How does a small protein grip a surface that is mostly hydrocarbon, yet also presents polar backbone groups and positive charges? That is the problem at our site on DNA damage-inducible protein 1-like from spinach, Spinacia oleracea. Leucines, valines, a methionine and a proline offer nonpolar surface to cover, while a strand offers hydrogen bonds and a lysine offers an ion pair.

Here is the target, possibly a single domain of the protein: MGKEAPKTREESTNMMYVDLVVNGRNARAMVDTDASYNFVSEKEARRLGFLLKKGGGSMKSVNSKAKPILGVAEQVEAKLGDWEGKINFTAVNMDDFNLVLGLEFLRASKAVVMPHLNSLLVAGGEGCLVRSTGTPTKTKEKG

And here is our starting minibinder, 63 residues long: QPPSDGPIPIEFVLDGRLYYMPANTPREMERVFNEAIRMARRKGDEELARVLRLARRVFRAAQ

This is the structural model for those sequences.
């Protein structure tokens, strides 16, 4: 009976997830500073009750074929920590994530991402620290 | 858009562009925060400058 080979940290790291309220409903989003727009899956757009304006074109993903843009939800209310604002979401078919927050979000929230602290700050009140909730960490857990 | 080499203390958007700079030591990280704050103030983005100063305070407390 052999031992299972250890997995590398690269396969499970570098993804930052935050819990927030979008259109009045709880949601979890992946923060992706490589994304120019915020994205929502078709399924999540329906769950959140988004009204989509028809949009043409396609989006090329990093690891797959270009995906058609299904539409855009504009001026959607969002709350993250003490920050509140209105942001847009581009609806595409995607399987791995329900919501992606990209540069549109960083711009709207004045976010400062601190990757080595697995957290971000957003403008809300005097500023609000939000820790990632989905990335495994090597913290003080039984080591 | 500078090339990355080492840990990235912060990433932020100023004037529509993503900025990040690697830093390998706490002294270099301090310089990155100070430069980012200066950049935001130069562009008149006082809200971002305030958030960047808070980020620097969080960084200092985590030392």
């Amino acid at each position: 009976m052999g031992k299972e080979a250890p997995k590398t940290r690269e396969e499970s790291t570098n993804m930052m997830y935050v819990d927030l309220v979008v259109n009045g409903r709880n949601a979890r989003a992946m923060v992706d500073t490589d994304a120019s727009y915020n994205f929502v899956s078709e399924k999540e757009a329906r769950r959140l009750g988004f009204l989509l304006k028809k949009g043409g074109g396609s989006m090329k993903s990093v690891n797959s074929k270009a995906k058609p843009i299904l539409g855009v939800a504009e001026q959607v209310e969002a709350k993250l920590g003490d920050w509140e604002g209105k942001i847009n979401f581009t609806a595409v078919n995607m399987d791995d994530f329900n919501l992606v927050l990209g540069l549109e979000f960083l711009r709207a929230s004045k976010a400062v991402v601190m990757p080595h602290l697995n957290s971000l700050l957003v403008a809300g009140g005097e500023g609000c620290l939000v820790r990632s909730t989905g990335t495994p960490t090597k913290t003080k857990e039984k080591g | 858009q500078p090339p990355s080499d080492g840990p990235i203390p912060i990433e932020f958007v100023l004037d529509g562009r993503l900025y990040y700079m690697p830093a390998n030591t706490p002294r270099e990280m301090e310089r990155v925060f100070n430069e980012a704050i200066r950049m935001a103030r130069r562009k008149g983005d006082e809200e971002l400058a305030r958030v960047l100063r808070l980020a620097r305070r969080v960084f200092r407390a985590a030392q």

Every structure and binding outcome you will meet is computed rather than measured.

At the start, the binder's first strand makes a backbone hydrogen bond from its Glu11 to target Val113. Its second helix lies across target Val112, Met114, Leu121 and Ala123, and its Asp45 pairs with target Lys110. Each step makes one or more swaps in the running best, and only a predicted improvement is carried forward.

We begin with p.Arg50His, which is predicted to be about neutral for affinity. The arginine, on the second helix, only grazes target Gly125 and Glu126, and histidine grazes just Gly125. Binder Phe33 picks up target Met114, to no evident benefit. Position 50 seems peripheral, and we keep the starting design.

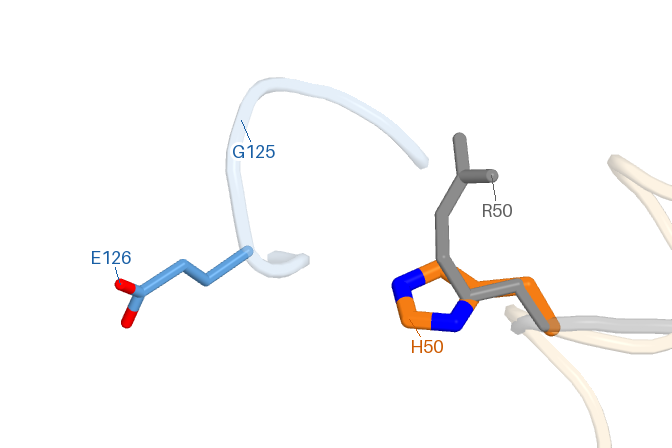
Here is p.Arg50His near target Gly125 and Glu126, with the old side chain gray, the new one orange and target residues blue. These views use one predicted model apiece and draw its polar contacts as dashes; the discussion ignores those that don't recur across predictions.

The next step pairs p.Leu18Phe with p.Glu47Leu, and the computed verdict on binding is a gain. On the second strand, Leu18 rests against target Thr33; phenylalanine keeps that contact and reaches Leu103 too. On the second helix, Leu47 meets target Lys110 and Ala123, as glutamate does. The ring may cover more nonpolar surface, and leucine may better suit alanine and the lysine's hydrocarbon stem, but we cannot divide the credit. Both swaps enter the running best.

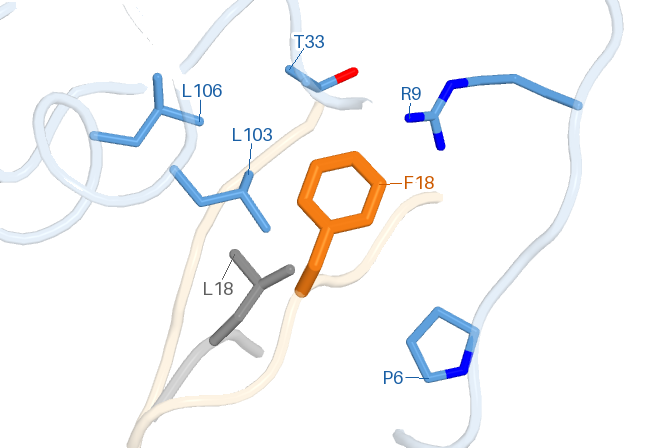
The swap p.Leu18Phe is shown with target Thr33, Leu103 and Leu106.

With p.Leu54Glu, we have reason to expect much weaker binding. Leu54, on the second helix, lies against target Leu121 and Gly127, whereas the glutamate variant cannot be placed reliably. A carboxylate beside that leucine would probably give up water without finding a partner.

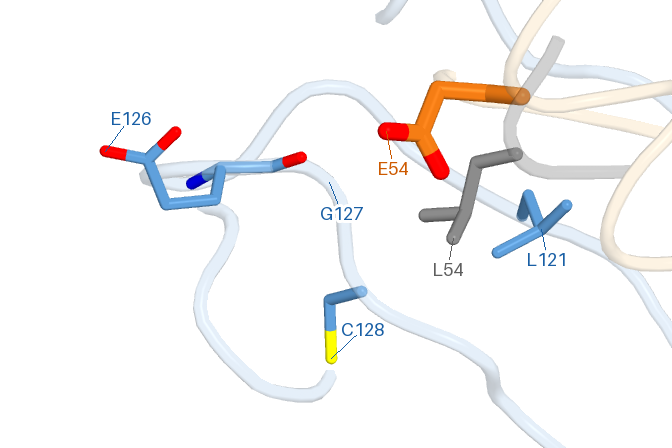
Here p.Leu54Glu is overlaid on the earlier pose, beside target Leu121 and Gly127.

After p.Leu47Phe, the binder is predicted to hold on far more loosely than the running best. Leucine touches target Lys110 and Ala123, but the ring finds no lasting contact. Binder Val13, Leu48 and Leu54 also lose target Leu106, Lys110 and Leu121, respectively, suggesting that the bulk disturbs how the whole binder sits.

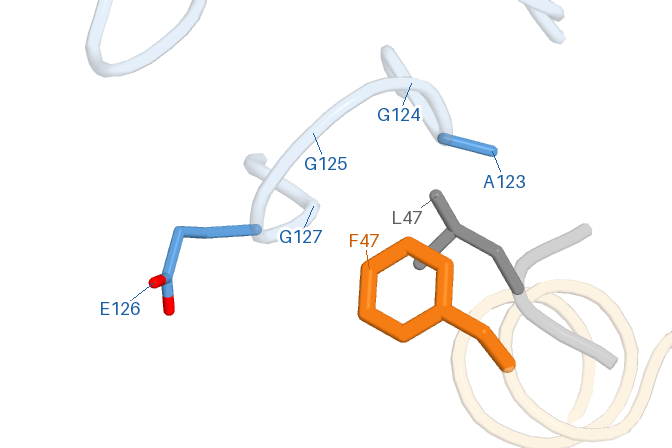
For p.Leu47Phe, the old binder is overlaid on the new pose, near target Ala123 through Gly127.

When p.Ile10Tyr is introduced, the modelled complex is far weaker. Ile10 sits on the first strand against target Val112, and with tyrosine no dependable arrangement emerges. A long ring with a polar tip may not fit where the chains approach so closely.

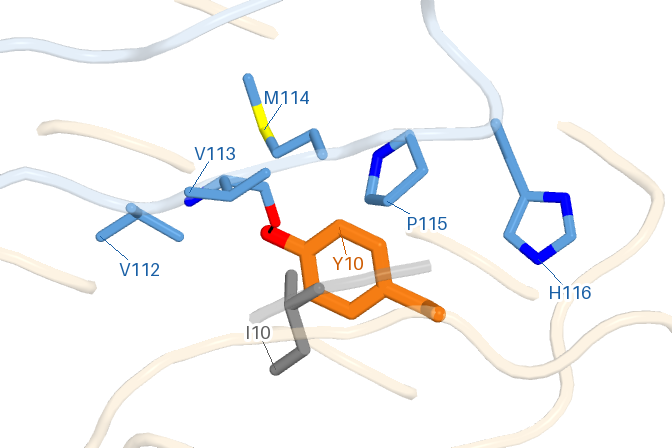
This view shows p.Ile10Tyr alongside target Val112 through His116.

We mark p.Pro7Glu as sharply reducing predicted affinity. This loop proline only brushes target His116, yet the glutamate variant has no trustworthy placement. So light a contact explains little; perhaps proline matters by restricting the loop's backbone.

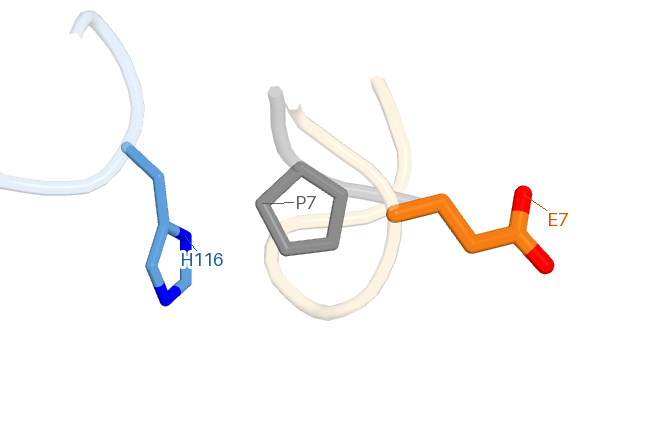
Target His116 is drawn beside p.Pro7Glu.

For p.Glu11Arg together with p.Asp45Glu, the binding prediction is a large loss. Arg11 keeps the backbone bond to target Val113 and the contact with Pro115, and hydrogen-bonds to Thr33 where glutamate leans against it. Glu45 preserves the loop's salt bridge to target Lys110. Elsewhere, though, binder Ile8, Met29 and Ala55 let go of target Pro115, His116 and Met114, respectively. Either longer side chain might shift the binder, and this step cannot tell us which.

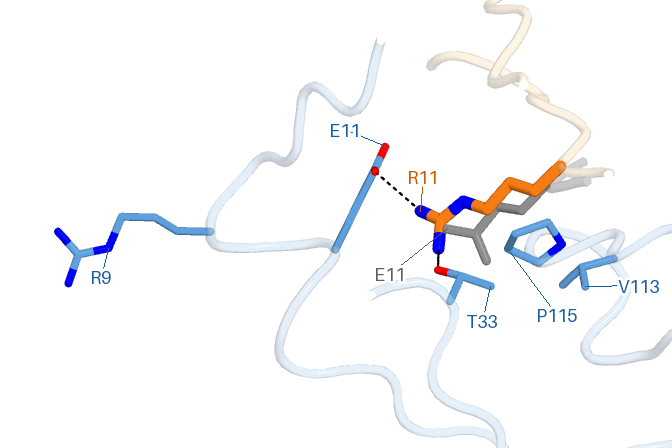
The swap p.Glu11Arg appears with target Arg9, Thr33, Val113 and Pro115.

We can expect p.Phe18Pro to make binding much weaker. The ring's contacts with target Thr33 and Leu103 give way to an uncertain pose. Proline has little reach and no backbone amide hydrogen, so it plausibly harms both the packing and the binder's second strand.

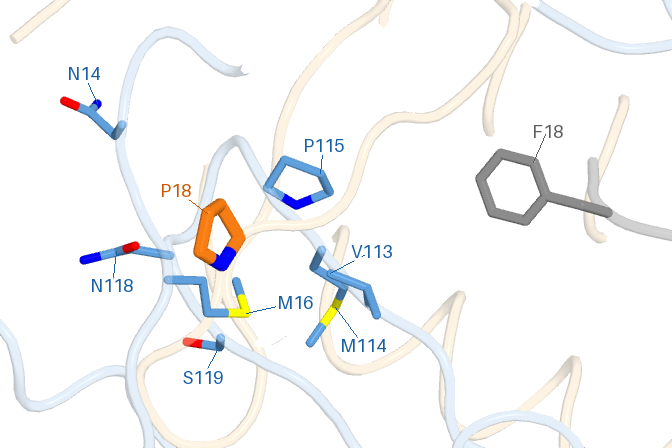
Here p.Phe18Pro is laid onto the earlier pose, with target Val113, Met114 and Pro115 among the residues drawn.

After p.Phe18Trp, the modelled grip is far looser than that of the running best. Tryptophan still touches target Thr33 and Leu103, but binder Val13 loses target Leu106, and binder Leu48 loses target Lys110. The larger ring seems to keep its own contacts at the expense of others.

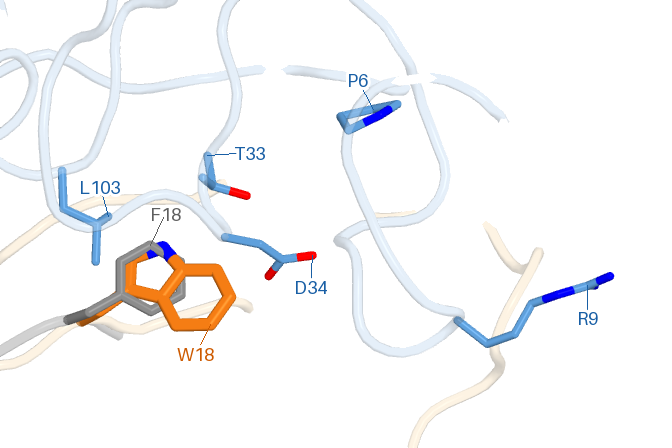
Target Thr33, Asp34 and Leu103 accompany p.Phe18Trp.

With p.Leu48Trp in place, the complex is predicted to be much weaker. Leu48, on the second helix, lies against target Lys110, and the tryptophan variant finds no convincing seat. The likely difficulty is size, since an indole needs considerably more room.

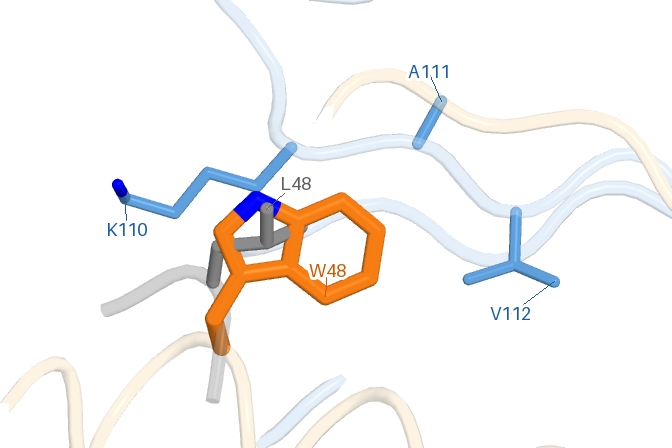
We see p.Leu48Trp with target Lys110, Ala111 and Val112.

The swap p.Tyr19Leu comes out as strongly lowering computed affinity. Tyr19, on the second strand, has no persistent target contact, yet with leucine the binder's position becomes unclear. The contacts don't explain this, although the ring might support the binder's own fold.

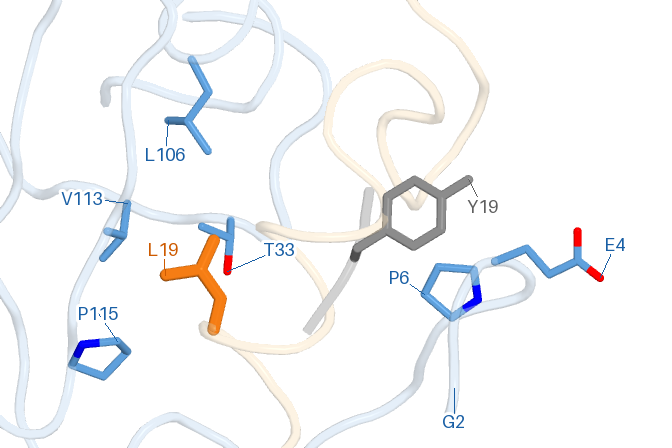
Here p.Tyr19Leu is superimposed on the earlier pose, with target Thr33, Leu106, Val113 and Pro115.

For p.Glu35Tyr, the call is a large predicted loss of binding. Glu35 sits on the first helix without consistently touching the target, and the tyrosine variant cannot be positioned with confidence. Again, the contacts offer no explanation.

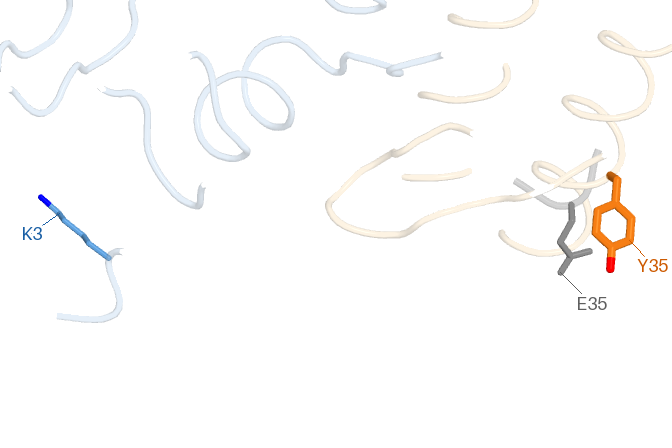
The swap p.Glu35Tyr is drawn with target Lys3.

There is reason to expect that p.Met21Arg makes binding stronger. Neither residue at this second-strand position keeps a hold on the target. Elsewhere, binder Pro9 replaces Ile8 against target Pro115, binder Ala55 gains target Val112, and binder Met29 leaves target His116. The benefit may be indirect, through a small resettling of the binder. Arg21 joins Phe18 and Leu47 in the running best.

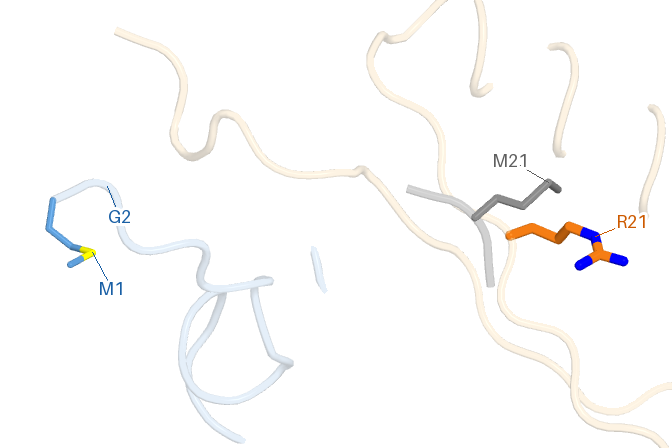
This view places p.Met21Arg with target Met1 and Gly2.

After p.Asp45Asn, the binder is expected to cling far less tightly than the running best. Asp45 both rests against target Lys110 and forms a salt bridge with it; with asparagine, the pose is unresolved. Because the two side chains are nearly the same size, the missing charge is the likeliest cause.

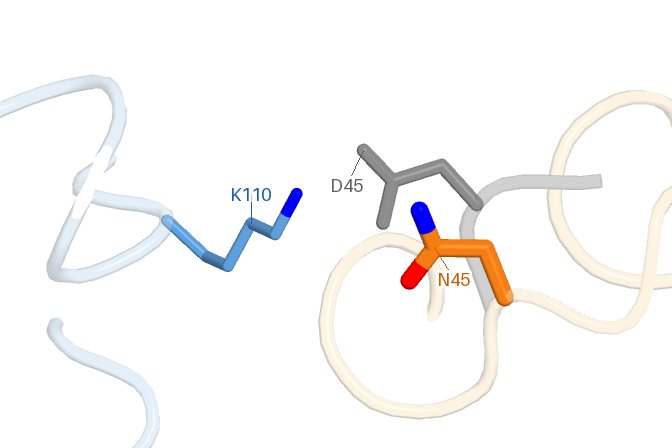
Here p.Asp45Asn is overlaid on the earlier pose, beside target Lys110.

When p.Ser4Arg and p.Ile10Val arrive together, the predicted complex is weaker. Loop position 4 has no regular target contact either way. In this running best, Ile10 lightly touches target Val112, Val113 and Met114, and valine no longer reaches the methionine. The shorter side chain could be responsible, but we cannot exclude the arginine.

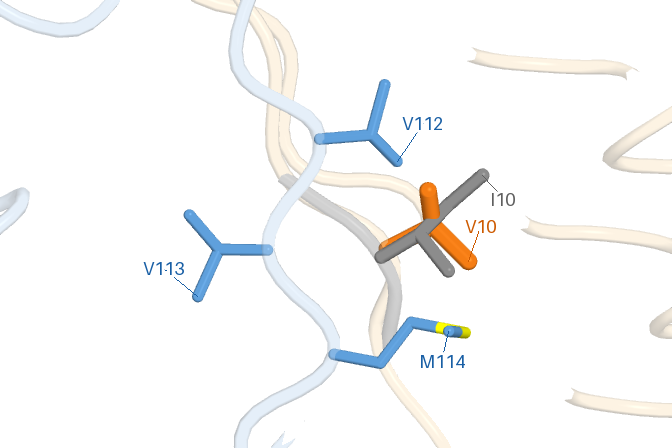
The swap p.Ile10Val is shown against target Val112, Val113 and Met114.

The forecast for p.Glu11Asp is a steep drop in affinity. Glu11 touches and hydrogen-bonds to target Thr33 while its backbone pairs with target Val113. Aspartate keeps the charge but yields no reliable pose. Being one methylene shorter, it may be unable to reach the threonine while the strands stay paired.

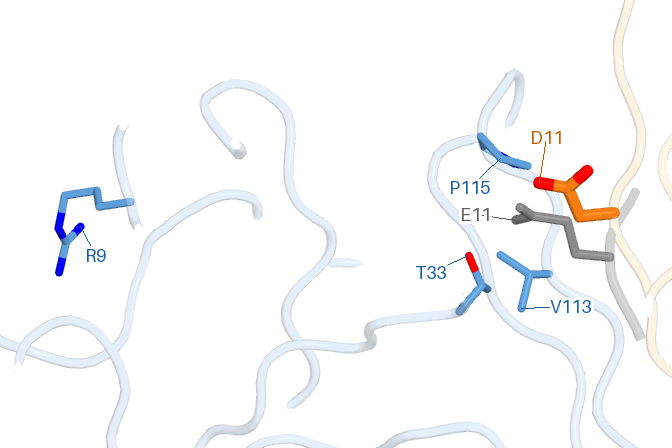
Target Arg9, Thr33, Val113 and Pro115 are drawn around p.Glu11Asp.

The computed verdict on p.Leu52Tyr is a heavy loss of binding. Leu52 presses from the second helix onto target Val112, and with tyrosine the binder's placement is in doubt. As at binder position 10, the space beside this valine probably suits an aliphatic side chain better than a phenol.

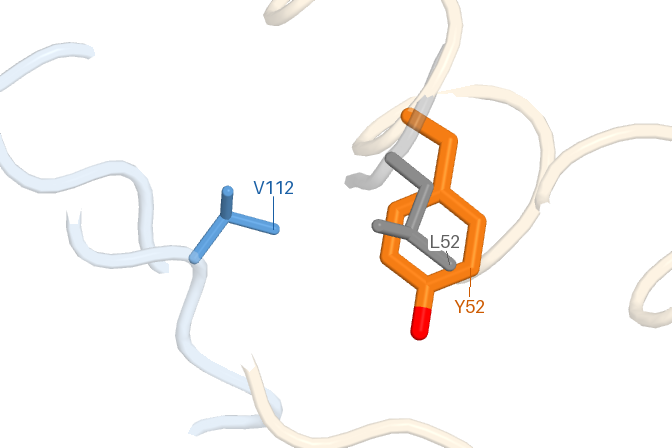
We see p.Leu52Tyr next to target Val112.

With p.Pro9Ala, we can expect stronger binding. Pro9, on the first strand, sits against target Pro115, whereas alanine only skims target Val113 through His116. Binder Phe12 also loses target Val112, so these contacts don't explain the gain. Perhaps removing the proline ring lets the strand take a more comfortable shape. We keep the alanine.

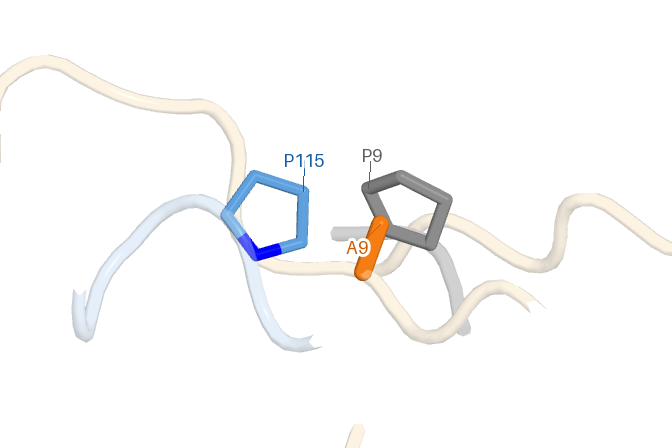
The swap p.Pro9Ala appears beside target Pro115.

That gives us the overall best, carrying p.Pro9Ala, p.Leu18Phe, p.Met21Arg and p.Glu47Leu. It is predicted to bind far better than the start, and its interface is modelled with confidence.

Here is its sequence: QPPSDGPIAIEFVLDGRFYYRPANTPREMERVFNEAIRMARRKGDELLARVLRLARRVFRAAQ

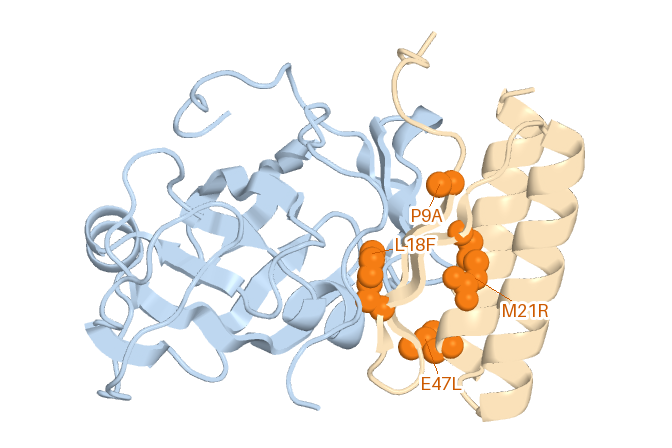
The whole final complex shows the target in pale blue and the binder in pale orange, with side chains that differ from the start as orange spheres.

So what does this target want? The predictions favor a binder strand paired with target Val113, with Glu11 reaching target Thr33 and Ile10 against target Val112. Nearby, binder Val13 and Phe18 cover target Leu103. Along the second helix, they favor aliphatic side chains: Leu47 and Leu48 at target Lys110, Val51 and Leu52 over target Val112, and Leu54 by target Gly127. They also favor a short, negatively charged Asp45 to meet that lysine.

Where contacts tell us less, the predictions prefer the binder's Pro7, Ala9, Tyr19, Arg21 and Glu35. They argue against the aromatic rings tried at binder positions 10, 47, 48 and 52, proline or tryptophan at 18, glutamate at 54, a shorter acid at 11 and a neutral amide at 45. On this surface, they favor nonpolar side chains that fit over ones that are simply larger.